# Fitting a nanobody to a helical face of a DUF2564 protein

A helical surface that mixes leucines and tyrosines with glutamines and histidines poses a double problem. A binder must cover the nonpolar side chains closely while leaving the neighboring polar groups a partner or access to water. The target here, a DUF2564 family protein from Syntrophomonadaceae, presented such a surface to a nanobody. No experiments informed this work: the structures and all effects on binding are computational predictions.

Target sequence, possibly one domain of the protein: MTQLDRSGRFLAQAGQSISEALDCAQSAHQSVMQAQIGLTMQEIEYAQNRVHEALLRIYQAQQFVSPENERLSAQLQIEHDRLLQEYQLFK

Starting nanobody: QVQLQESGGGVVGPGGSLRLACAFSGRGVLVLTVAWFRQTPGEERDFVAAIELIKLDTSYGDFVEGRFTITRDNAKNTVNLQMNFLKPEDTADYYCAASDSGGLEGEYEYWGQGTQVTVSS

Here is the predicted structure of the unmutated complex.
Amino acid sequence: MTQLDRSGRFLAQAGQSISEALDCAQSAHQSVMQAQIGLTMQEIEYAQNRVHEALLRIYQAQQFVSPENERLSAQLQIEHDRLLQEYQLFK
Amino acid sequence: QVQLQESGGGVVGPGGSLRLACAFSGRGVLVLTVAWFRQTPGEERDFVAAIELIKLDTSYGDFVEGRFTITRDNAKNTVNLQMNFLKPEDTADYYCAASDSGGLEGEYEYWGQGTQVTVSS
């Protein structure tokens, strides 16, 4: 059945999107920590860009997660909230 | 496609408040910007407010004058419009609109059915 095959394929694509979003979030957090120490224009701009990309990736990942998957939905929302706070640090 | 559902319209006295909500969903389309517009019969549609959903940047029409606030509800695909200090001239059909581009001032591809706000004079 095409939907069963596509369902299996869809789950793999969703898993990859979620994994990439969480990796982006971790990288953004590290770049924010670095920018808070160095305070150079280059470090701040890099951190802003990494936070913005991570926010986009998390938002995309949230569109793949069923509301019934409460653990993953909560994890993604926690990351989104943290990234928004980090975005506001350098505004 | 993107589906938009407005709620929260109603009747209120001058100086009152209302909170409109726009719930949106889409498969295959990533909504990046949501806006509110309003229209009275026989007039062109007026821009009220927009929010970009990634960084939460906002824009407001001049007539808002700080009275309205657009926000994204956390963990939900919902955008709210808090309307305070309402005036009879705010009486209109309020429409939610959405775009899959990041522009706050651009064209909006998806539209809801509208919700009526009436401010009694």

Residues are numbered sequentially along each chain, not by an antibody scheme. Both chains have a leucine at position 56, so ownership matters.

At the start, the binder's CDR1 and CDR2 loops converged on target Y59, and CDR2 extended across target L55 and L56 toward Y87. Framework residues added contacts with target Y59, Q62, Q63 and Q77. Each variant was built on, and compared with, the best design so far, called the reference.

## The loops around target Y59 and Y87

The binder swaps L30N, V31T and L56M together gave a predicted loss. In the reference, L30 lay against target Y59 and Q60, the V31 backbone hydrogen-bonded to Y59, and binder L56 grazed target L84. The variant could not be placed reliably. Making CDR1 more polar may have weakened its cover of Y59, but the swaps were not separated.

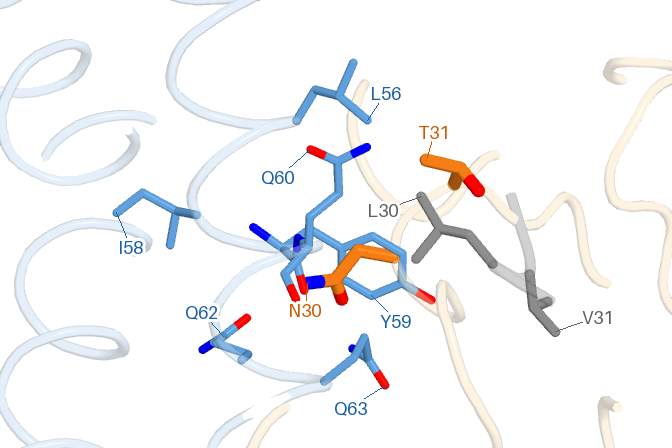
L30N and V31T near target Y59, Q60 and Q63, with the variant laid onto the earlier pose; old side chains are gray, new ones orange and target residues blue. The close-ups each come from a single predicted structure, whose polar contacts are dashed; a bond that most other predictions lack is treated as absent in the text.

The combination of L32R, L53S and K55T was disfavored by the calculation. Binder L53 had rested on target Y59, L32 had brushed the same ring, and K55 had reached target Y87. No dependable binding arrangement emerged. Replacing both leucines with polar residues plausibly removed useful nonpolar surface, though shortening the lysine could also have mattered.

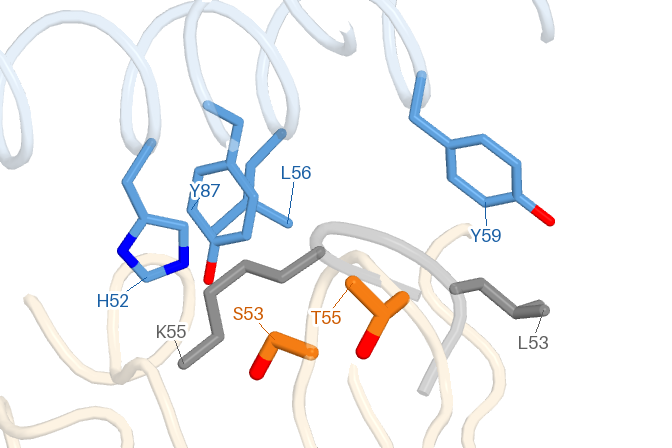
K55T and L53S, with target H52, L56, Y59 and Y87.

With K55Y alone, the modelled interface improved. The lysine had packed only against target Y87, whereas the tyrosine also covered target H52 and L55 and hydrogen-bonded to H52. Framework N74 gained a hydrogen bond to target Q77 as well. A broad, rigid ring probably suited this patch better than a flexible charged chain. This variant became the reference.

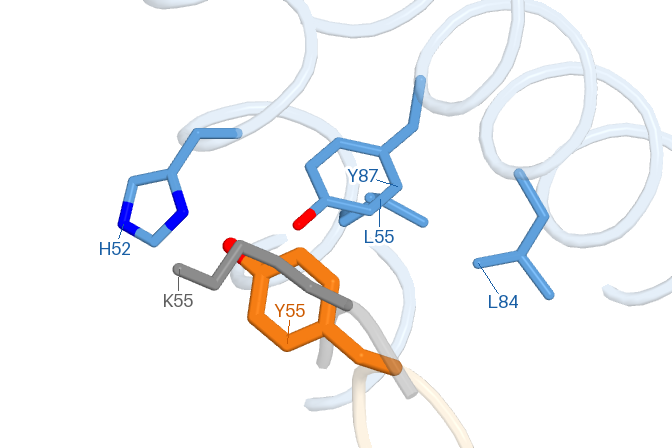
K55Y, with target H52, L55, L84 and Y87.

L53F in CDR2 produced a predicted loss. Phenylalanine met target Y59 as leucine had, but neighboring binder I54 lost its own contact with that residue. The larger side chain may have interfered with its neighbor without reaching anything new.

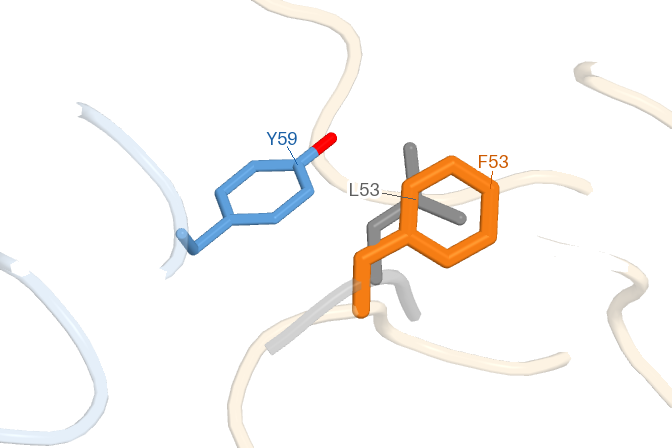
L53F beside target Y59.

Combining L30I, L32Y and L53F gave a predicted gain. Binder I30 kept the contacts with target Y59 and Q60 and added Q63. Y32 lay against Y59, as leucine had in the reference, and added a hydrogen bond to target Q60, while F53 stayed on Y59. The pose shifted, giving up the hydrogen bonds from binder Y55 to target H52 and from N74 to Q77.

All three swaps were carried forward. Since L53F had been disfavored alone, either the CDR1 changes outweighed its cost or the new pose accommodated it better. Neither CDR1 swap could be credited individually.

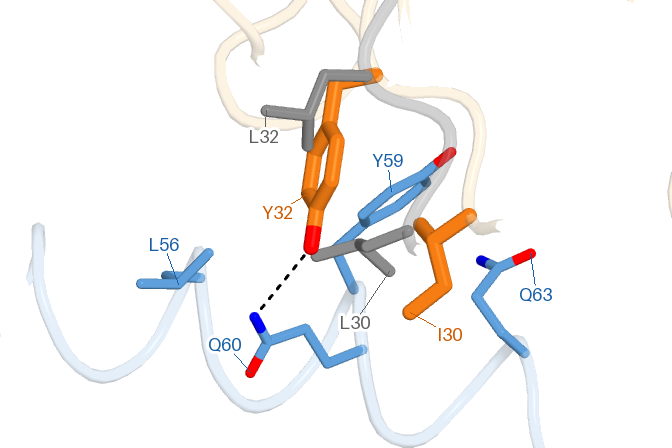
L30I and L32Y, with target L56, Y59, Q60 and Q63.

## CDR1 along target Y59, Q60 and Q63

V31Y caused a large predicted loss. The backbone of binder V31 had hydrogen-bonded to target Y59, but in the shifted pose the tyrosine only skimmed target L56 and Q60, and that bond was gone. Binder Y55 regained its bond to target H52 without rescuing the design. A side-chain swap can evidently disturb a backbone contact, perhaps by changing how the loop sits.

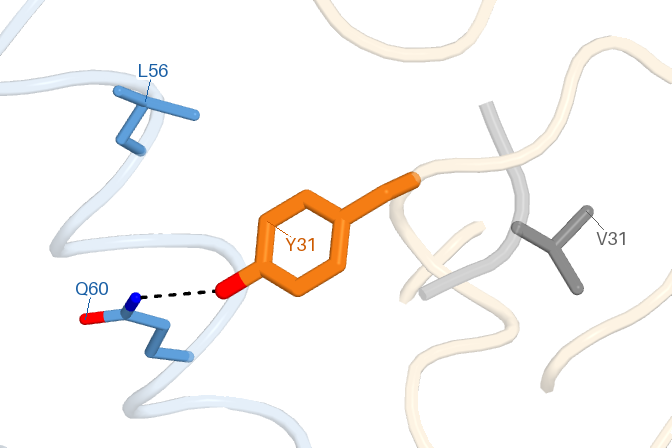
V31Y near target L56 and Q60, with the old binder laid onto the new pose.

The calculation disfavored I30F. The ring touched target Y59, Q60 and Q63 just as isoleucine had, yet the pose moved. Binder Y32 lost both its packing on Y59 and its hydrogen bond to Q60, and I54 left target L56. New contacts from binder F53 to target L56, N74 to Y59 and Y55 to H52 did not compensate. The cost seemed to fall on the neighbors of the swapped residue.

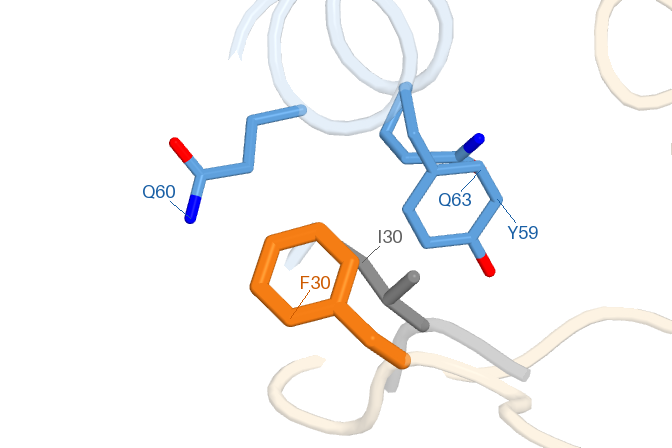
I30F, with target Y59, Q60 and Q63.

## CDR2 between the target leucines and H80, L84 and Y87

Under I54L, Y55R and D57N, the modelled interface deteriorated sharply. Binder I54 had covered target L55, L56 and Y59 while its backbone hydrogen-bonded to H80. Y55 had lain across target H52, L55 and Y87, and D57 had hydrogen-bonded to Y87. With all three altered, no reliable pose remained. Exchanging the ring for a long cation was a plausible contributor, given the earlier comparison with lysine.

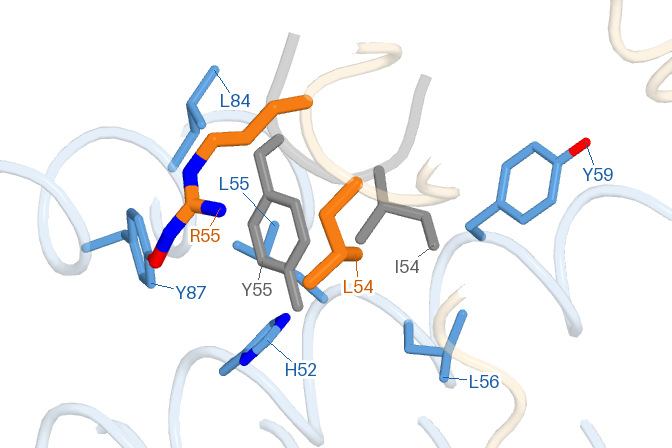
I54L and Y55R, with target H52, L55, L56, Y59, L84 and Y87.

Binder L56I left the prediction essentially unchanged. Both isomers packed against target L84, suggesting that this contact was indifferent to where the side chain branched. The reference kept its leucine.

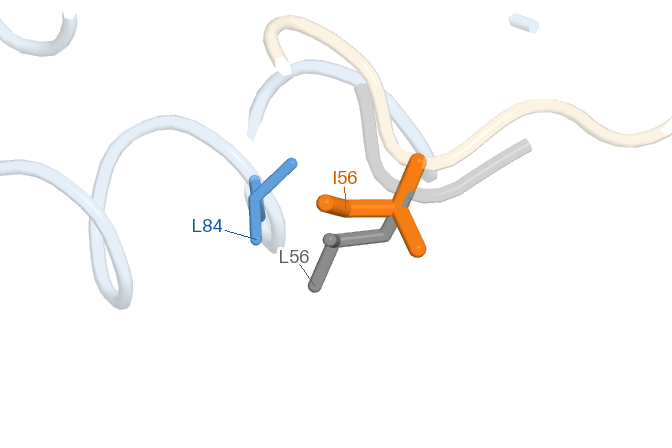
Binder L56I beside target L84.

A large predicted loss followed V31F, I54W and Y55H. These positions had supplied the backbone bonds to target Y59 and H80 and much of the packing from target H52 to Y59. The variant had no trustworthy placement. Bulky rings at binder 31 and 54 may have crowded the interface, although the smaller, more polar ring at 55 could have contributed.

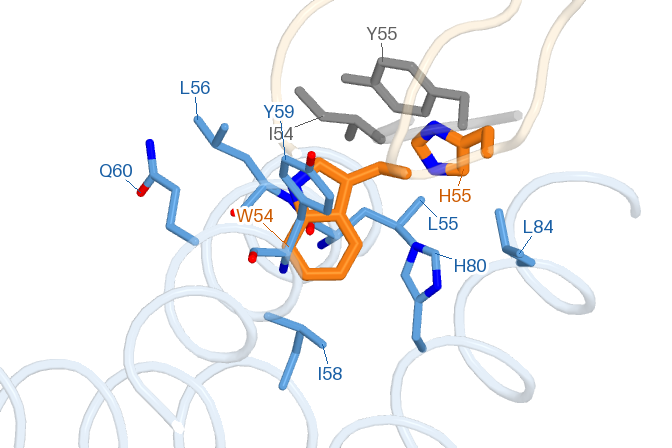
I54W and Y55H, with the variant laid onto the earlier pose near target L55, L56, Y59 and H80.

Binder L56E was disfavored. Glutamate retained the contact with target L84 and also reached H80, but no hydrogen bond or salt bridge appeared. Holding a carboxylate beside a leucine may have cost more in lost hydration than the added contact returned.

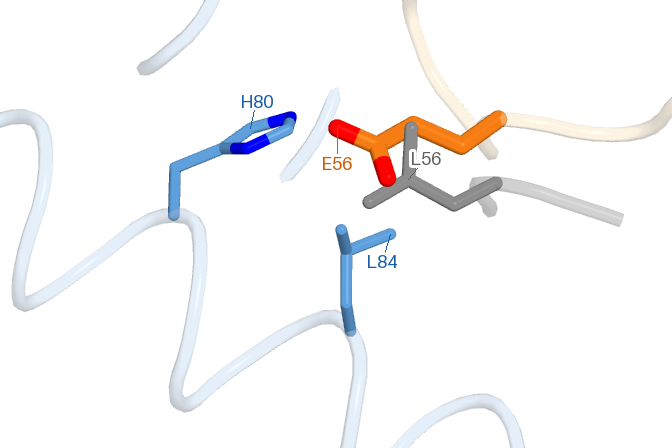
Binder L56E, with target H80 and L84.

Y32A, I54P and L56I together brought a large predicted loss. Binder Y32 had engaged target Y59 and Q60, I54 the target leucines, Y59 and H80, and binder L56 target L84. No credible pose was found. Because L56I alone had been neutral, suspicion fell on the other swaps: alanine removed both ring and hydroxyl, while proline restricted the backbone and eliminated its amide hydrogen.

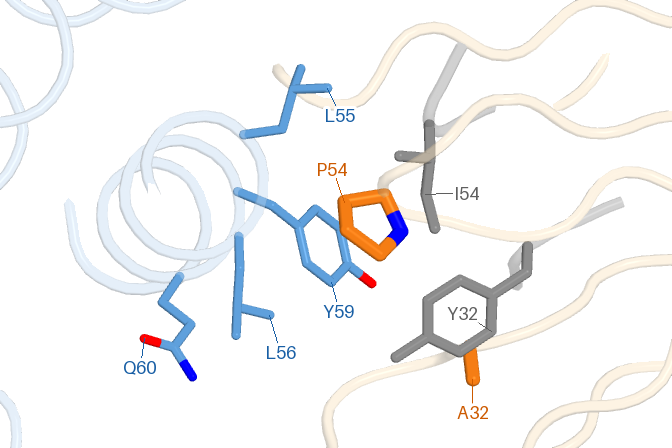
I54P and Y32A, with target L55, L56, Y59 and Q60.

The modelled interface also deteriorated with binder L56F. Phenylalanine touched target H80 in addition to L84, and binder Y55 recovered its hydrogen bond to target H52. These contacts did not explain the loss. Taken with the glutamate and isoleucine variants, the result suggested that a medium aliphatic side chain fitted best here and that reaching H80 was not enough to help.

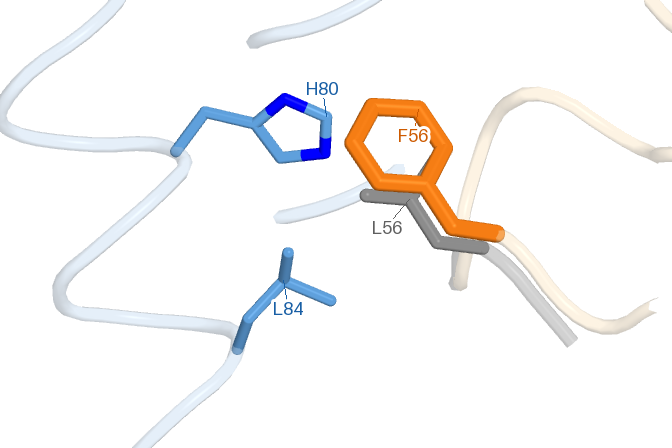
Binder L56F, with target H80 and L84.

## The patch from target H52 to Q63, and neighboring Y87

I30Y in CDR1 gave a predicted loss. Tyrosine kept the contacts with target Q60 and Q63 but not the one isoleucine had made with Y59. Binder Y32 picked up target L56, and Y55 bonded to target H52. Both rings tried at binder 30 had now fared worse than isoleucine, perhaps because they fitted poorly alongside Y32 around target Y59.

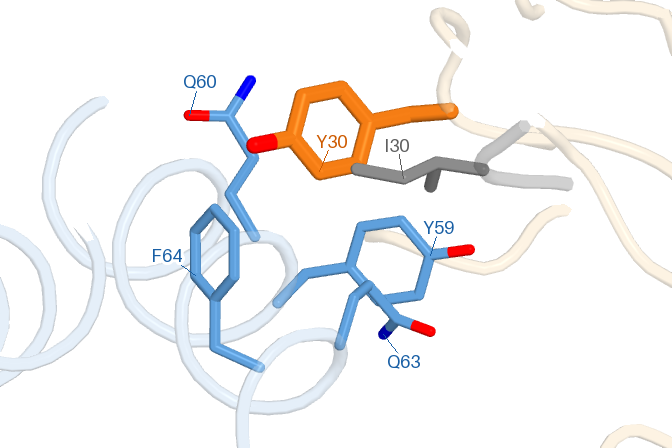
I30Y, with target Y59, Q60, Q63 and F64.

The calculation favored I54V in CDR2. Valine preserved the packing on target L55, L56 and Y59 and the backbone hydrogen bond to H80, so the contacts offered no direct explanation. Removing one carbon while keeping the branch next to the backbone may have eased a tight fit. The swap was retained in the new reference.

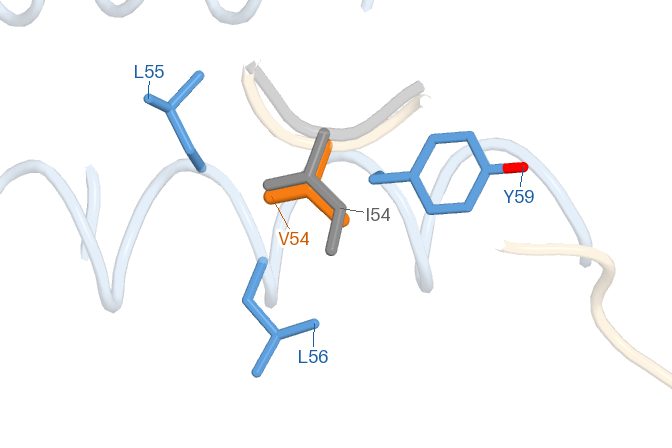
I54V, with target L55, L56 and Y59.

For Y55W, the result was a predicted loss. Tryptophan covered target H52, L55 and Y87 as tyrosine had, and added a hydrogen bond to the backbone of H52. The cause was not visible in the contacts. Across lysine, tyrosine and tryptophan, the patch appeared to prefer a ring of moderate size.

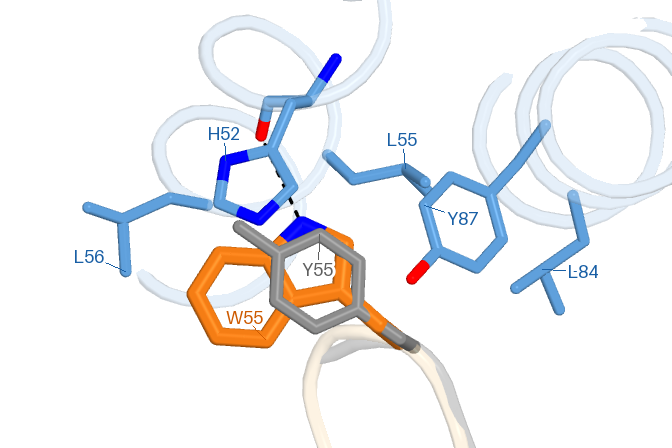
Y55W, with target H52, L55, L56, L84 and Y87.

I30G, V31W and F53M were strongly disfavored as a set. Isoleucine had packed against target Y59 and Q63, whereas glycine made only glancing contact with these and target F10. W31 kept the backbone bond to Y59, and M53 still met that ring. The pose shifted, however, and binder Y32 lost its hold on Y59 and Q60, while framework R72 moved against Y59. Preserving the backbone bond was therefore insufficient, and weakened CDR1 packing was a likely cause.

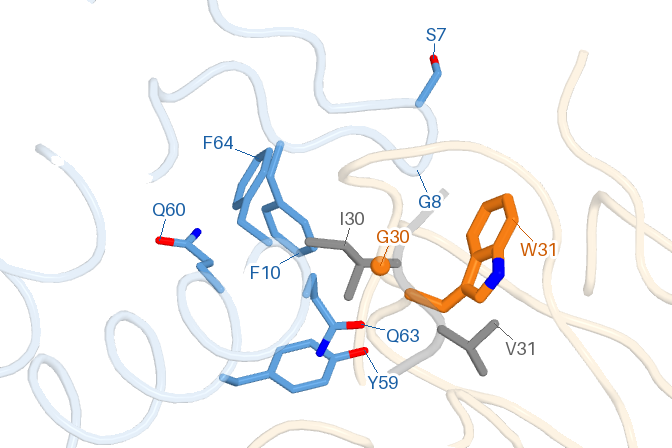
I30G and V31W, with target F10, Y59, Q60, Q63 and F64.

The modelled interface deteriorated with D57V. The binder's aspartate had both packed against target Y87 and hydrogen-bonded to it, while valine made no persistent contact. A carboxylate can accept a hydrogen bond from a tyrosine hydroxyl and valine's side chain cannot, which probably explained the loss. The returning bond from binder Y55 to target H52 did not offset it.

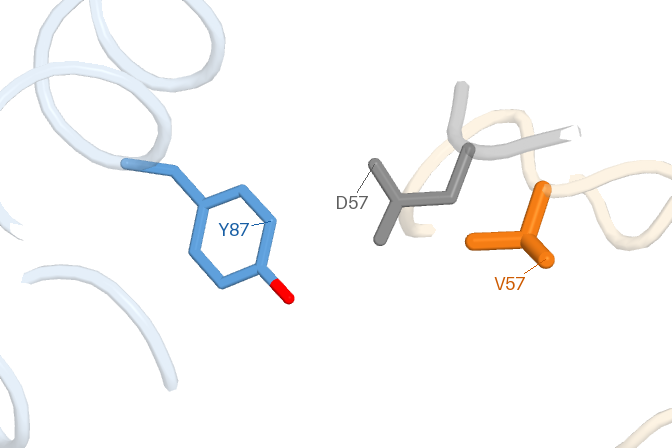
D57V beside target Y87.

V54L, Y55F and L56N in CDR2 produced a large predicted loss. Binder L54 still touched target L56 and Y59 but lost target L55 and the backbone bond to H80. F55 kept the tyrosine's packing partners, N56 had only marginal contact with target L84, and Y32 gained target L56. The contacts pointed toward binder 54 and 56, although a role for the missing hydroxyl at 55 could not be excluded.

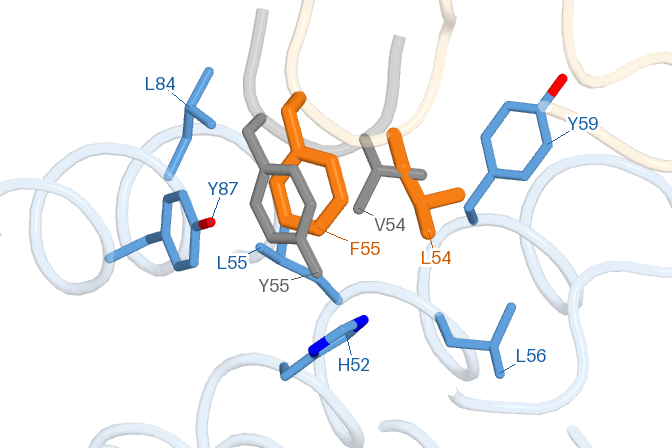
V54L and Y55F, with target H52, L55, L56, Y59, L84 and Y87.

## The assembled interface

The best design overall carried L30I, L32Y, L53F, I54V and K55Y. It represented a large predicted gain over the start, although confidence in its modelled interface was only moderate.

Final nanobody: QVQLQESGGGVVGPGGSLRLACAFSGRGVIVYTVAWFRQTPGEERDFVAAIEFVYLDTSYGDFVEGRFTITRDNAKNTVNLQMNFLKPEDTADYYCAASDSGGLEGEYEYWGQGTQVTVSS

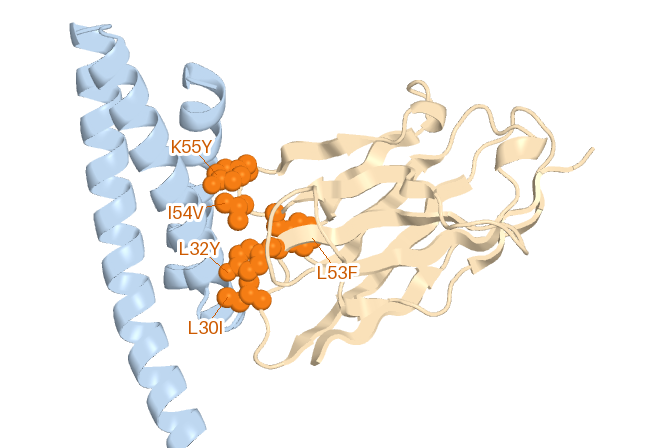
The whole final complex, with the target pale blue, the binder pale orange and side chains that differ from the start as orange spheres.

## What the target asked of a binder

The predictions favored surrounding target Y59 with binder positions 30, 31, 32, 53 and 54. Isoleucine was preferred to aromatic rings at 30, and valine at 31 supported a backbone bond to Y59. Tyrosine at 32 combined packing with a hydrogen bond to target Q60. Phenylalanine at 53 was supported only in company with the CDR1 swaps.

Along CDR2, the calculation favored a compact valine at binder 54 against target L55, L56 and Y59, with its backbone bonded to H80. It preferred tyrosine at 55 across target H52, L55 and Y87, leucine or isoleucine at 56 against target L84, and aspartate at 57 as a partner for Y87.

The predictions argued against rings at binder 30, 31 and 56, glutamate at 56, tryptophan at 55 and valine at 57. Multiple swaps that made the nonpolar core polar, or put leucine, tryptophan or proline at 54, also fared poorly, though blame there was shared. Extra contacts were an unreliable guide, as the bond from binder Y55 to target H52 reappeared in several disfavored variants. The models favored side chains sized to fit while leaving their neighbors' contacts intact.